A glutamate on a helix of Redox-active disulfide protein 2, from Shewanella, lay where the heavy chain (HC) and light chain (LC) of an antibody Fv met the target, within reach of both. All structures and effects on binding described here were computed, and none of the binders was made or assayed.

Target sequence: MLYLQGNNMKRVSVLGDCDKCKKTEEMFKDISEEMAVDLIVKKDTDPQSLVKFKVTKTPAVVIDGELVHSGSVPSRADIEEWLRD

Starting Fv: VH: EVQLQESGPSLVKPSQTLSLTCSVTGDSITSGLWSWIRKFPGNKLEYMGYITYFGNIGYHPSLKSRISITRDTSKNQYYLQLNSVTTEDTATYYCARTAGSYWGQGTSVTVSS VL: DIVLTQSPATLSVTPGDSVSLSCRASQSIYYLLHWYQQKSHESPRLLIKYANTLVSGIPSRFSGSGSGTDFTLSINSVETEDFGMYFCQQVANHPRTFGGGTKLEIK

Predicted complex (target, then binder):
């Protein structure tokens, strides 16, 4: 489904402050550019975000406000699936 | 290491179609995002469009009616076709891969009678 | 289309000077800006991605800063090989667009 450019930017938060969290952030940026998907990636280090989403193991991935993954660096295939229109 | 090389005519007459090939070595065009970019006299760069590793395309709106970007994965090549050229299409044309700093050497194309 | 305005158009310096190049976007592009260098008779070279991330193999005298609409490329102690054109590119919206460039030349 096609929306007006700039009004439907997908937002990803990577929860946690670890090396795996940094790698996850980098993967989202790189893969979204390769897929030509408009995406804002945010690293969220606030411990209250872990409580809000009931995350016990980082990295965790929140896409447009919904928790989709936690506990490991996601695979490239997982990221592609989540970013596919 | 990824290498890209443009090929095609250096002179095209107005109203004709400009056709360029980008030959890629060192990686498959079934990974990454593959672009055409041109540089006009006076050093102005224009991003013309792309084809993704899974075959989706996007074009600059000003070119959309006359541009085509296609690929042949068996040859590891992708192509630019620009129809109905005018002298304002005179530029150096580059192919480039996003997610890295890989650019072809550029090919100079003049549109002239 | 997002317009990127680079200033100054030309910057004349002596090797050893430190310089800053400006790129201003017509609307917010968050951090989604890349910086390229293009020397005479060469293809563009990516220096900085996502506003402030130095590309592997690029000298540490290059750095990037800014977000939103105002971005800066800084070169600490310019070397003779740094002379050439510098372009910013936004990757927040399609079409992706480039700035008009800044020419860095020897005084």
């Amino acid at each position: 489904m096609l929306y007006l450019q700039g009004n439907n930017m997908k937002r990803v938060s990577v929860l946690g402050d670890c090396d795996k969290c940094k790698k996850t952030e980098e993967m989202f940026k790189d893969i979204s550019e390769e897929m030509a998907v408009d995406l804002i990636v945010k690293k969220d280090t606030d411990p209250q975000s872990l409580v809000k989403f009931k995350v016990t193991k980082t990295p965790a991935v929140v896409i447009d406000g919904e928790l989709v993954h936690s506990g490991s660096v996601p695979s490239r295939a997982d990221i592609e699936e989540w970013l596919r229109d | 290491e990824v290498q890209l090389q443009e090929s095609g005519p250096s002179l095209v007459k107005p109203s004709q179609t400009l056709s360029l090939t980008c030959s890629v070595t060192g990686d498959s065009i079934t990974s990454g995002l593959w672009s055409w970019i041109r540089k006009f006299p006076g050093n102005k760069l224009e991003y013309m469009g792309y084809i993704t590793y899974f075959g989706n395309i996007g074009y600059h709106p000003s070119l959309k009616s006359r541009i085509s970007i296609t690929r042949d994965t068996s040859k590891n090549q992708y192509y630019l076709q620009l129809n109905s050229v005018t002298t304002e299409d005179t530029a150096t044309y580059y192919c480039a891969r996003t997610a890295g700093s890989y650019w072809g050497q550029g090919t100079s194309v003049t549109v002239s009678s | 289309d997002i317009v990127l305005t680079q200033s100054p158009a030309t910057l004349s310096v002596t090797p050893g000077d430190s310089v800053s190049l400006s790129c201003r976007a017509s609307q917010s592009i968050y951090y989604l800006l890349h910086w390229y260098q293009q020397k005479s008779h060469e293809s563009p070279r990516l220096l900085i991605k996502y506003a402030n991330t130095l590309v592997s193999g690029i000298p540490s005298r290059f750095s990037g800063s800014g977000s939103g609409t105002d971005f800066t490329l800084s070169i600490n102690s310019v070397e003779t090989e740094d002379f050439g054109m510098y372009f910013c590119q936004q990757v927040a919206n399609h079409p992706r667009t480039f700035g008009g460039g800044t020419k860095l030349e020897i005084k």

Numbering is sequential along each chain, and residues without an HC or LC label belong to the target. Initially that glutamate, Glu33, was hydrogen-bonded to LC His34 and LC Tyr50 and lay against HC Thr98. HC Tyr53 and HC Phe54 covered Met35, while LC Tyr30 and LC Tyr31 met the strand carrying Ile40 and Val41. Each mutant was compared with the parent sequence, the best design up to that point.

The first mutant combined HC p.Phe54Leu, HC p.Ile57Thr and HC p.Thr98Ile, and its predicted affinity was essentially unchanged. HC Leu54 traded packing against Met35 for a slight contact with Arg84, HC Ile98 only grazed Glu33, and HC position 57 had no stable contact in either form. The starting design remained the parent sequence.

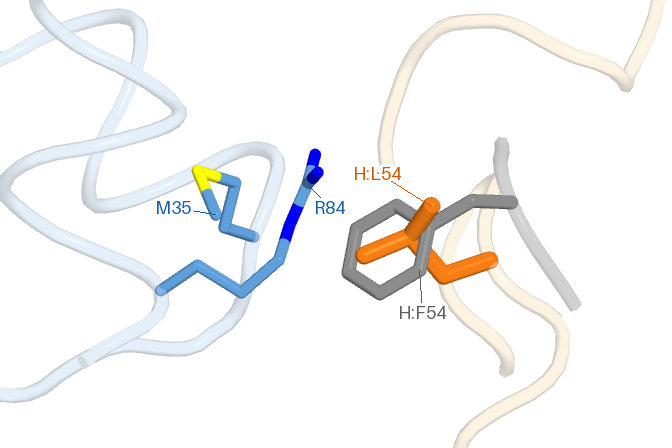
HC p.Phe54Leu is shown near Met35 and Arg84, with the old side chain gray, the new one orange and target residues blue. Here and below, any dashes link polar atoms that lie close in one sampled model; the text follows the consensus of the predictions, so the two can differ.

With HC p.Tyr53Asp and LC p.Ala92Asn, predicted affinity was far lower. HC Tyr53 had covered Met35 and hydrogen-bonded to Glu80, whereas LC Ala92 had only brushed Met9 and Asp38. The mutant could not be placed reliably on the target. A carboxylate near Glu80 may have been repelled, although the swaps were not separated.

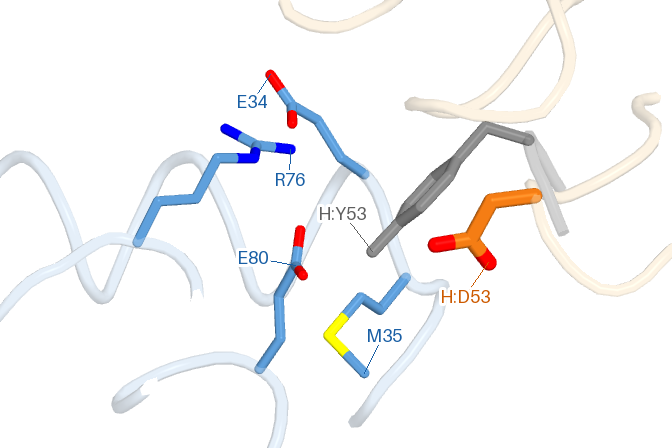
HC p.Tyr53Asp is shown with target Glu34, Met35, Arg76 and Glu80.

Pairing HC p.Thr52Ser with LC p.Leu32Phe gave much lower predicted affinity. The original residues had made only marginal contacts, HC Thr52 with Glu34 through Ala36 and LC Leu32 with Leu39 and Ile40. The new binding geometry was uncertain, and the old contacts did not explain so large a loss.

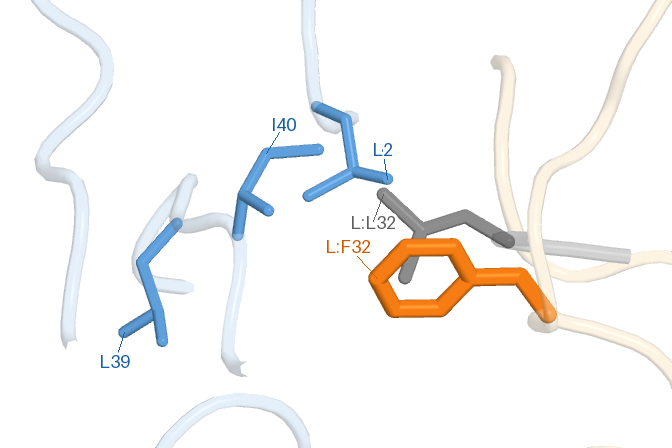
LC p.Leu32Phe appears beside target Leu2, Leu39 and Ile40.

A mutant carrying HC p.Gly32Arg, LC p.Tyr31Gln and LC p.Tyr50Asn also had far lower predicted affinity. Both tyrosines had rested against Lys29, with LC Tyr31 bonding to the Val41 backbone and LC Tyr50 to Glu33 and the Lys29 backbone. No dependable complex emerged. Loss of the rings, or crowding by arginine near Glu34, could have been responsible.

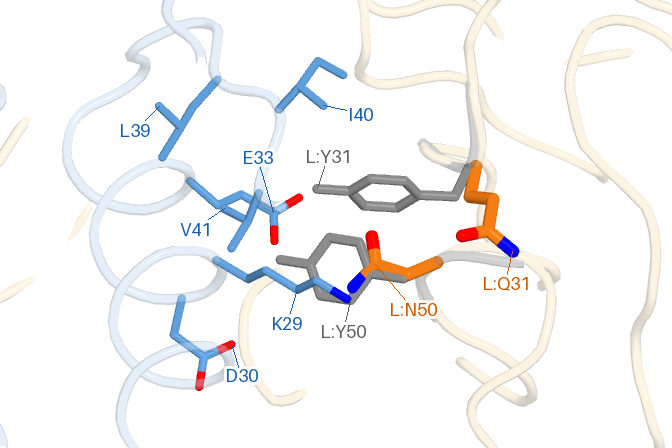
LC p.Tyr50Asn and LC p.Tyr31Gln are overlaid on the parent pose near target Lys29, Glu33 and Val41.

For HC p.Ala99Pro with LC p.His94Thr, predicted affinity was far higher. In CDR-H3, HC Ala99 had contacted Glu34, but proline lay along Asp30, Glu33 and Glu34. LC Thr94 gave up a faint contact with Asp38. Elsewhere, the HC Gly32 backbone gained a hydrogen bond to Glu34, HC Thr98 replaced LC His34 in bonding to Glu33, and HC Leu33 shifted its packing to Glu33. Proline plausibly stiffened the loop and fitted it to the helix, though its effect was not isolated. Both swaps entered the parent sequence.

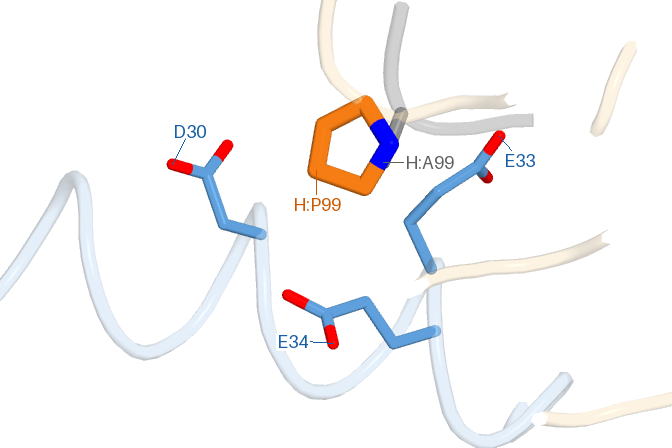
HC p.Ala99Pro is shown with target Asp30, Glu33 and Glu34.

Introducing HC p.Thr98Arg with the reversion HC p.Pro99Ala left predicted affinity much lower. The swaps removed the threonine bonded to Glu33 and the proline lying along the helix, and no trustworthy arrangement was found. Arginine complemented the acidic surface in charge but may have been too long for the space.

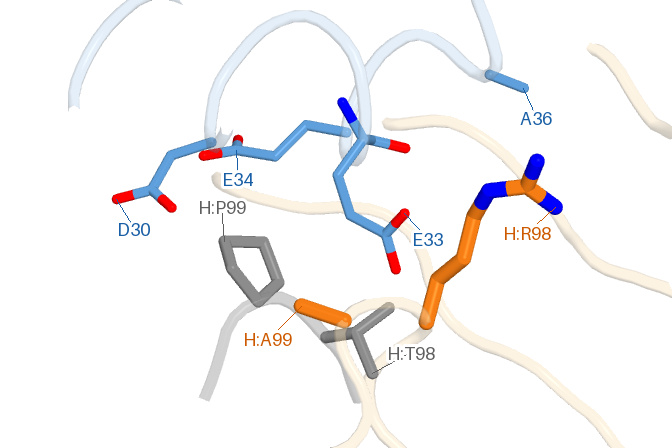
HC p.Thr98Arg and HC p.Pro99Ala are overlaid on the parent pose beside target Asp30, Glu33 and Glu34.

The combination of HC p.Phe54Leu, HC p.Thr98Ile and LC p.Ala92Leu had higher predicted affinity. HC Leu54 still covered Met35, and HC Ile98 stayed against Glu33, whose hydrogen bond passed back to LC His34. LC Leu92 only skimmed Met9 and Asp38. LC Lys49 gained a salt bridge to Glu26, and LC Tyr50 a hydrogen bond to Asp30. Both HC swaps had appeared in the neutral first mutant, so the gain may have depended on the accompanying swap or the altered background. All three were carried forward.

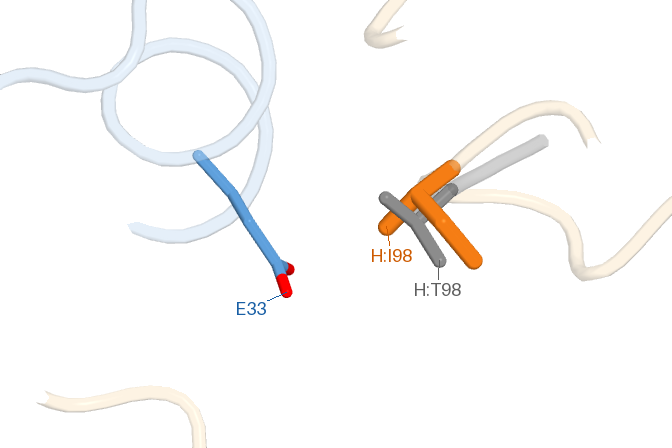
HC p.Thr98Ile appears next to target Glu33.

When HC p.Leu33Phe was joined by LC p.Tyr50Lys, predicted affinity was far lower. HC Leu33 had touched the target only lightly, but LC Tyr50 had lain across Lys29 and Asp30 and hydrogen-bonded to them and to Glu33. The mutant's orientation was unresolved. A flexible lysine, despite its charge, probably could not stand in for the ring and hydroxyl.

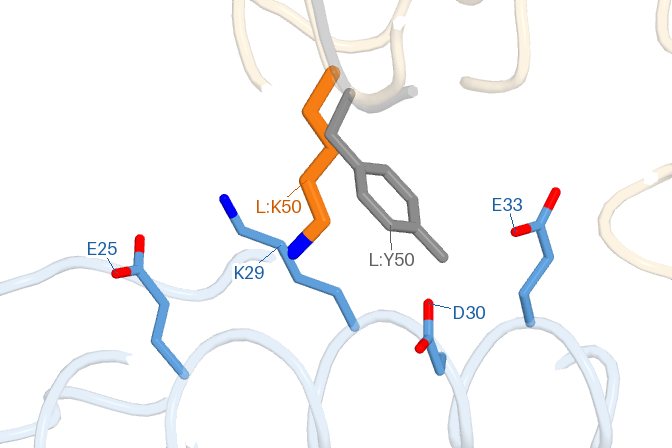
LC p.Tyr50Lys is overlaid on the parent pose near target Lys29, Asp30 and Glu33.

HC p.Asn56Arg and LC p.Thr94Met together yielded higher predicted affinity. Where HC Asn56 had scarcely reached Met35, arginine lay against Ala36 and hydrogen-bonded to its backbone, and HC Thr52 gained packing with Glu34. LC position 94 had no lasting contact before or after, which suggested that the arginine's reach mattered more. This mutant became the parent sequence.

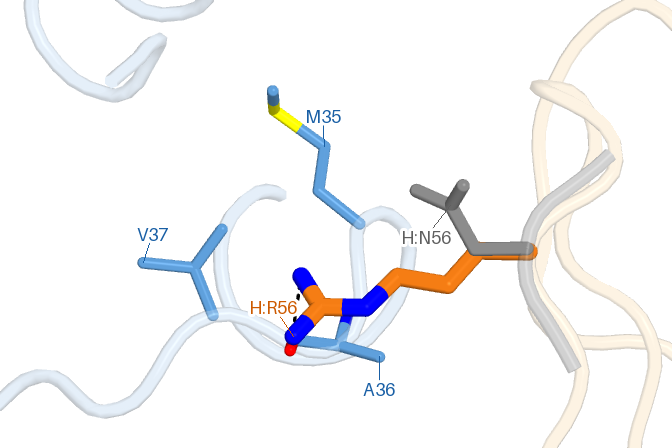
HC p.Asn56Arg is shown with target Met35, Ala36 and Val37.

The swaps HC p.Gly32Phe and HC p.Tyr53Trp made predicted affinity much lower. HC Phe32 touched Glu34 without glycine's backbone hydrogen bond, and HC Trp53 kept Met35 but lost Glu34 and the bond to Glu80. HC Thr52 and HC Leu54 also lost their packing, as though the added bulk had displaced CDR-H2.

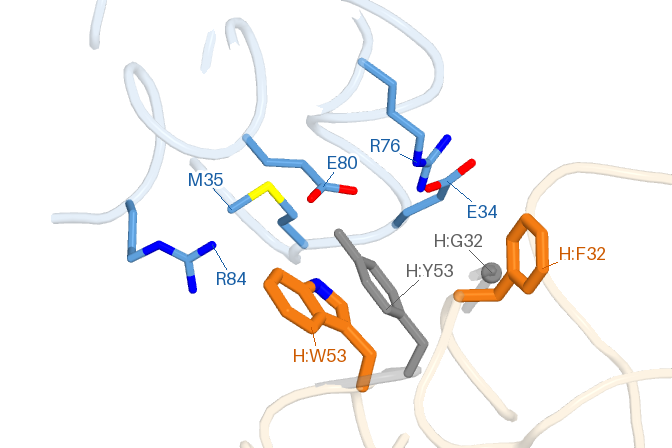
HC p.Tyr53Trp and HC p.Gly32Phe appear with target Glu34, Met35 and Glu80.

In the mutant with HC p.Tyr50Phe, HC p.Thr52Asn and LC p.Leu32Arg, predicted affinity was lower. HC Phe50 preserved the Ala36 contact. HC Asn52 exchanged packing against Glu34 and Met35 for bonds to their backbone, and LC Arg32 bonded to the Leu39 backbone, but HC Gly32 released Glu34. The new hydrogen bonds perhaps did not repay the cost of stripping water from polar groups.

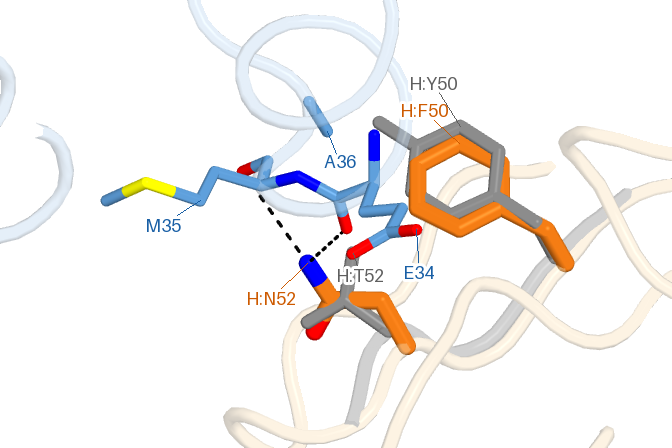
HC p.Thr52Asn and HC p.Tyr50Phe are shown beside target Glu34, Met35 and Ala36.

Combining HC p.Ile57Thr, HC p.Ile98Ser and LC p.Tyr30Glu likewise produced lower predicted affinity. LC Glu30 retained Ile40 and added a salt bridge to Arg11, while HC Thr57 stayed out of steady contact. HC Ser98 bonded to Glu33 instead of packing against it, and the LC His34 bond disappeared. Lost packing there and at Glu26 and Asp30 may have outweighed the new charge pair.

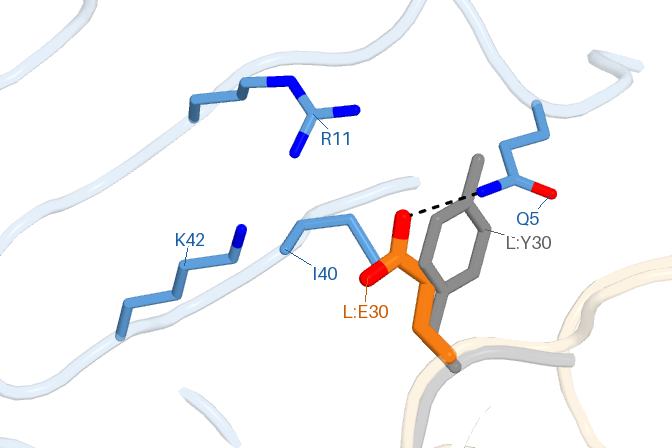
LC p.Tyr30Glu is shown with target Gln5, Arg11, Ile40 and Lys42.

After LC p.Lys49His and LC p.Leu92Val, predicted affinity was lower than in the parent sequence. The framework lysine had formed salt bridges with Glu26 and Asp30, whereas the shorter, mostly neutral histidine hardly reached Asp30. LC Val92 remained peripheral, so lost charge pairing was the likelier cause.

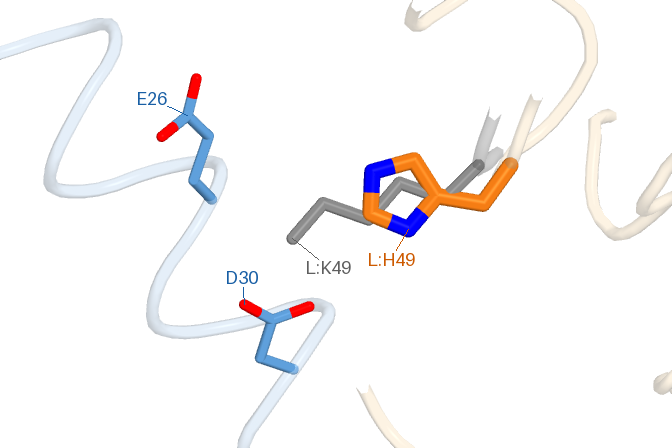
LC p.Lys49His appears beside target Glu26 and Asp30.

HC p.Tyr53Asp, now accompanied by LC p.Tyr31Gln, gave far lower predicted affinity. HC Asp53 held none of the tyrosine's contacts with Glu34, Met35 or Glu80, and its neighbours lost their packing against Met35. LC Gln31 merely grazed Lys29, giving up Ile40 and the Val41 backbone bond. Either missing ring could have contributed.

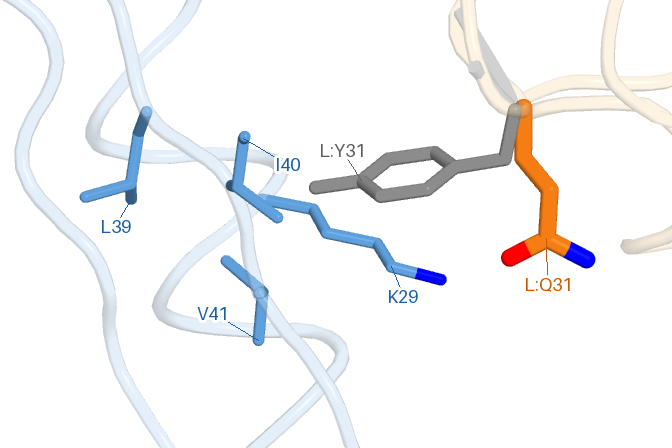
LC p.Tyr31Gln is shown with target Lys29, Leu39, Ile40 and Val41.

For the mutant bearing HC p.Tyr53Asn, LC p.His34Gln and LC p.Tyr50Gln, predicted affinity was much lower. LC Gln34 maintained the bond to Glu33, but LC Gln50, though still contacting Lys29 and Asp30, no longer bonded to Glu33 or the Lys29 backbone. HC Asn53 only brushed Met35 and Glu80. Because this neutral residue also lost contact, ring loss seemed to matter at that position apart from charge.

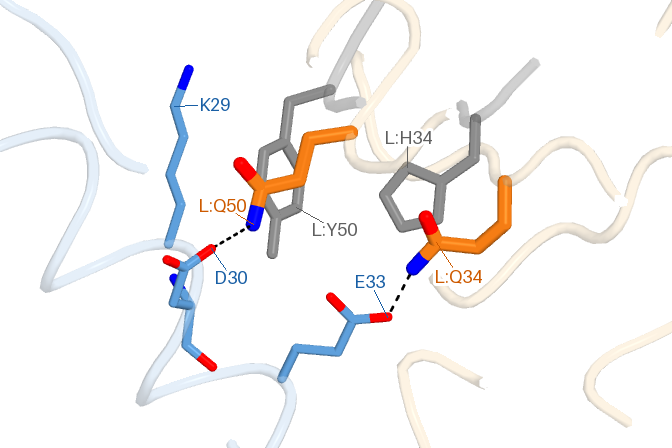
LC p.Tyr50Gln and LC p.His34Gln appear with target Lys29, Asp30 and Glu33.

The reversions HC p.Pro99Ala and LC p.Leu92Ala resulted in far lower predicted affinity. HC Ala99 lost proline's packing against Asp30 and Glu34, HC Gly32 and HC Thr52 let go of Glu34, and LC Arg96 no longer lay against Glu33. LC Ala92 surrendered only faint contacts, consistent with proline helping to organize the surrounding interface.

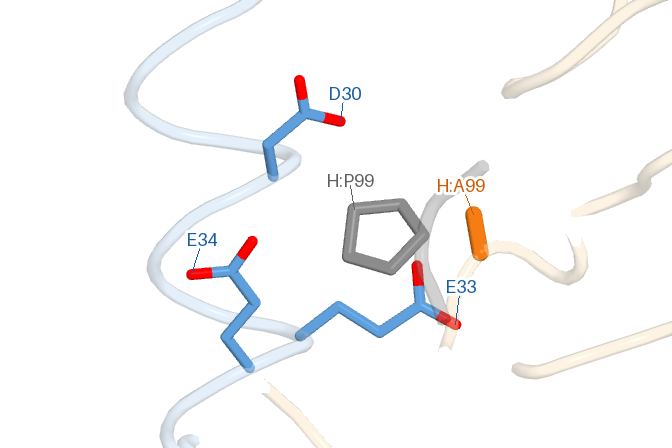
HC p.Pro99Ala is shown beside target Asp30, Glu33 and Glu34.

With HC p.Arg56Tyr, HC p.Pro99Ala and LC p.Tyr31Gly, predicted affinity was again much lower. The replaced residues had engaged Ala36, the acidic helix and the Val41 strand, respectively. No reliable complex was obtained, and the loss could not be apportioned among them.

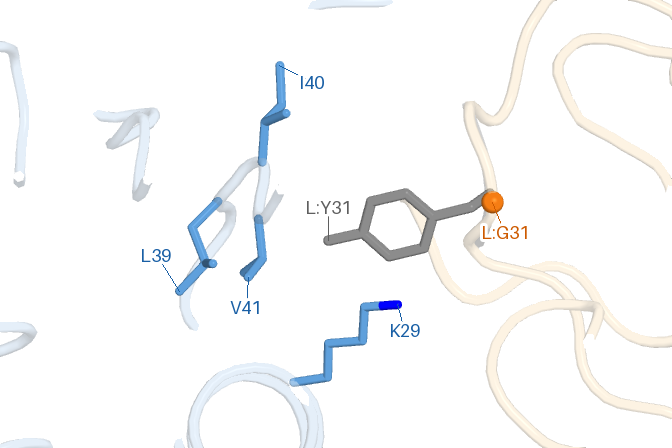
LC p.Tyr31Gly is shown near target Lys29, Ile40 and Val41.

The best design overall was the mutant that introduced HC p.Asn56Arg and LC p.Thr94Met. It also carried HC Leu54, HC Ile98, HC Pro99 and LC Leu92. Its interface was modelled with confidence, and its predicted affinity was far higher than that of the starting Fv.

Final Fv: VH: EVQLQESGPSLVKPSQTLSLTCSVTGDSITSGLWSWIRKFPGNKLEYMGYITYLGRIGYHPSLKSRISITRDTSKNQYYLQLNSVTTEDTATYYCARIPGSYWGQGTSVTVSS VL: DIVLTQSPATLSVTPGDSVSLSCRASQSIYYLLHWYQQKSHESPRLLIKYANTLVSGIPSRFSGSGSGTDFTLSINSVETEDFGMYFCQQVLNMPRTFGGGTKLEIK

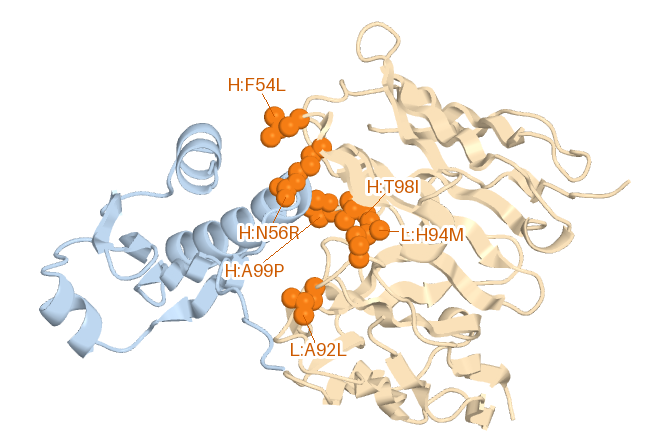
The final complex is shown with the target pale blue, the binder pale orange and side chains that differ from the start as orange spheres.

Taken together, the predictions favored close packing along the acidic helix, with proline at HC 99, isoleucine at HC 98 and glycine at HC 32. Positive charge suited LC Lys49, opposite Glu26 and Asp30, and LC Arg96, which joined LC His34 at Glu33, while HC Arg56 reached the Ala36 backbone. Tyrosines at HC 53, LC 31 and LC 50 combined broad contact with hydrogen bonding, and HC Thr52 and HC Leu54 helped cover Met35. Although swaps were always made in groups, the predictions argued against replacing those tyrosines or the proline, enlarging HC 32, placing basic residues at HC 98 or LC 50 merely because the surface was acidic, and trading snug packing for extra polar bonds.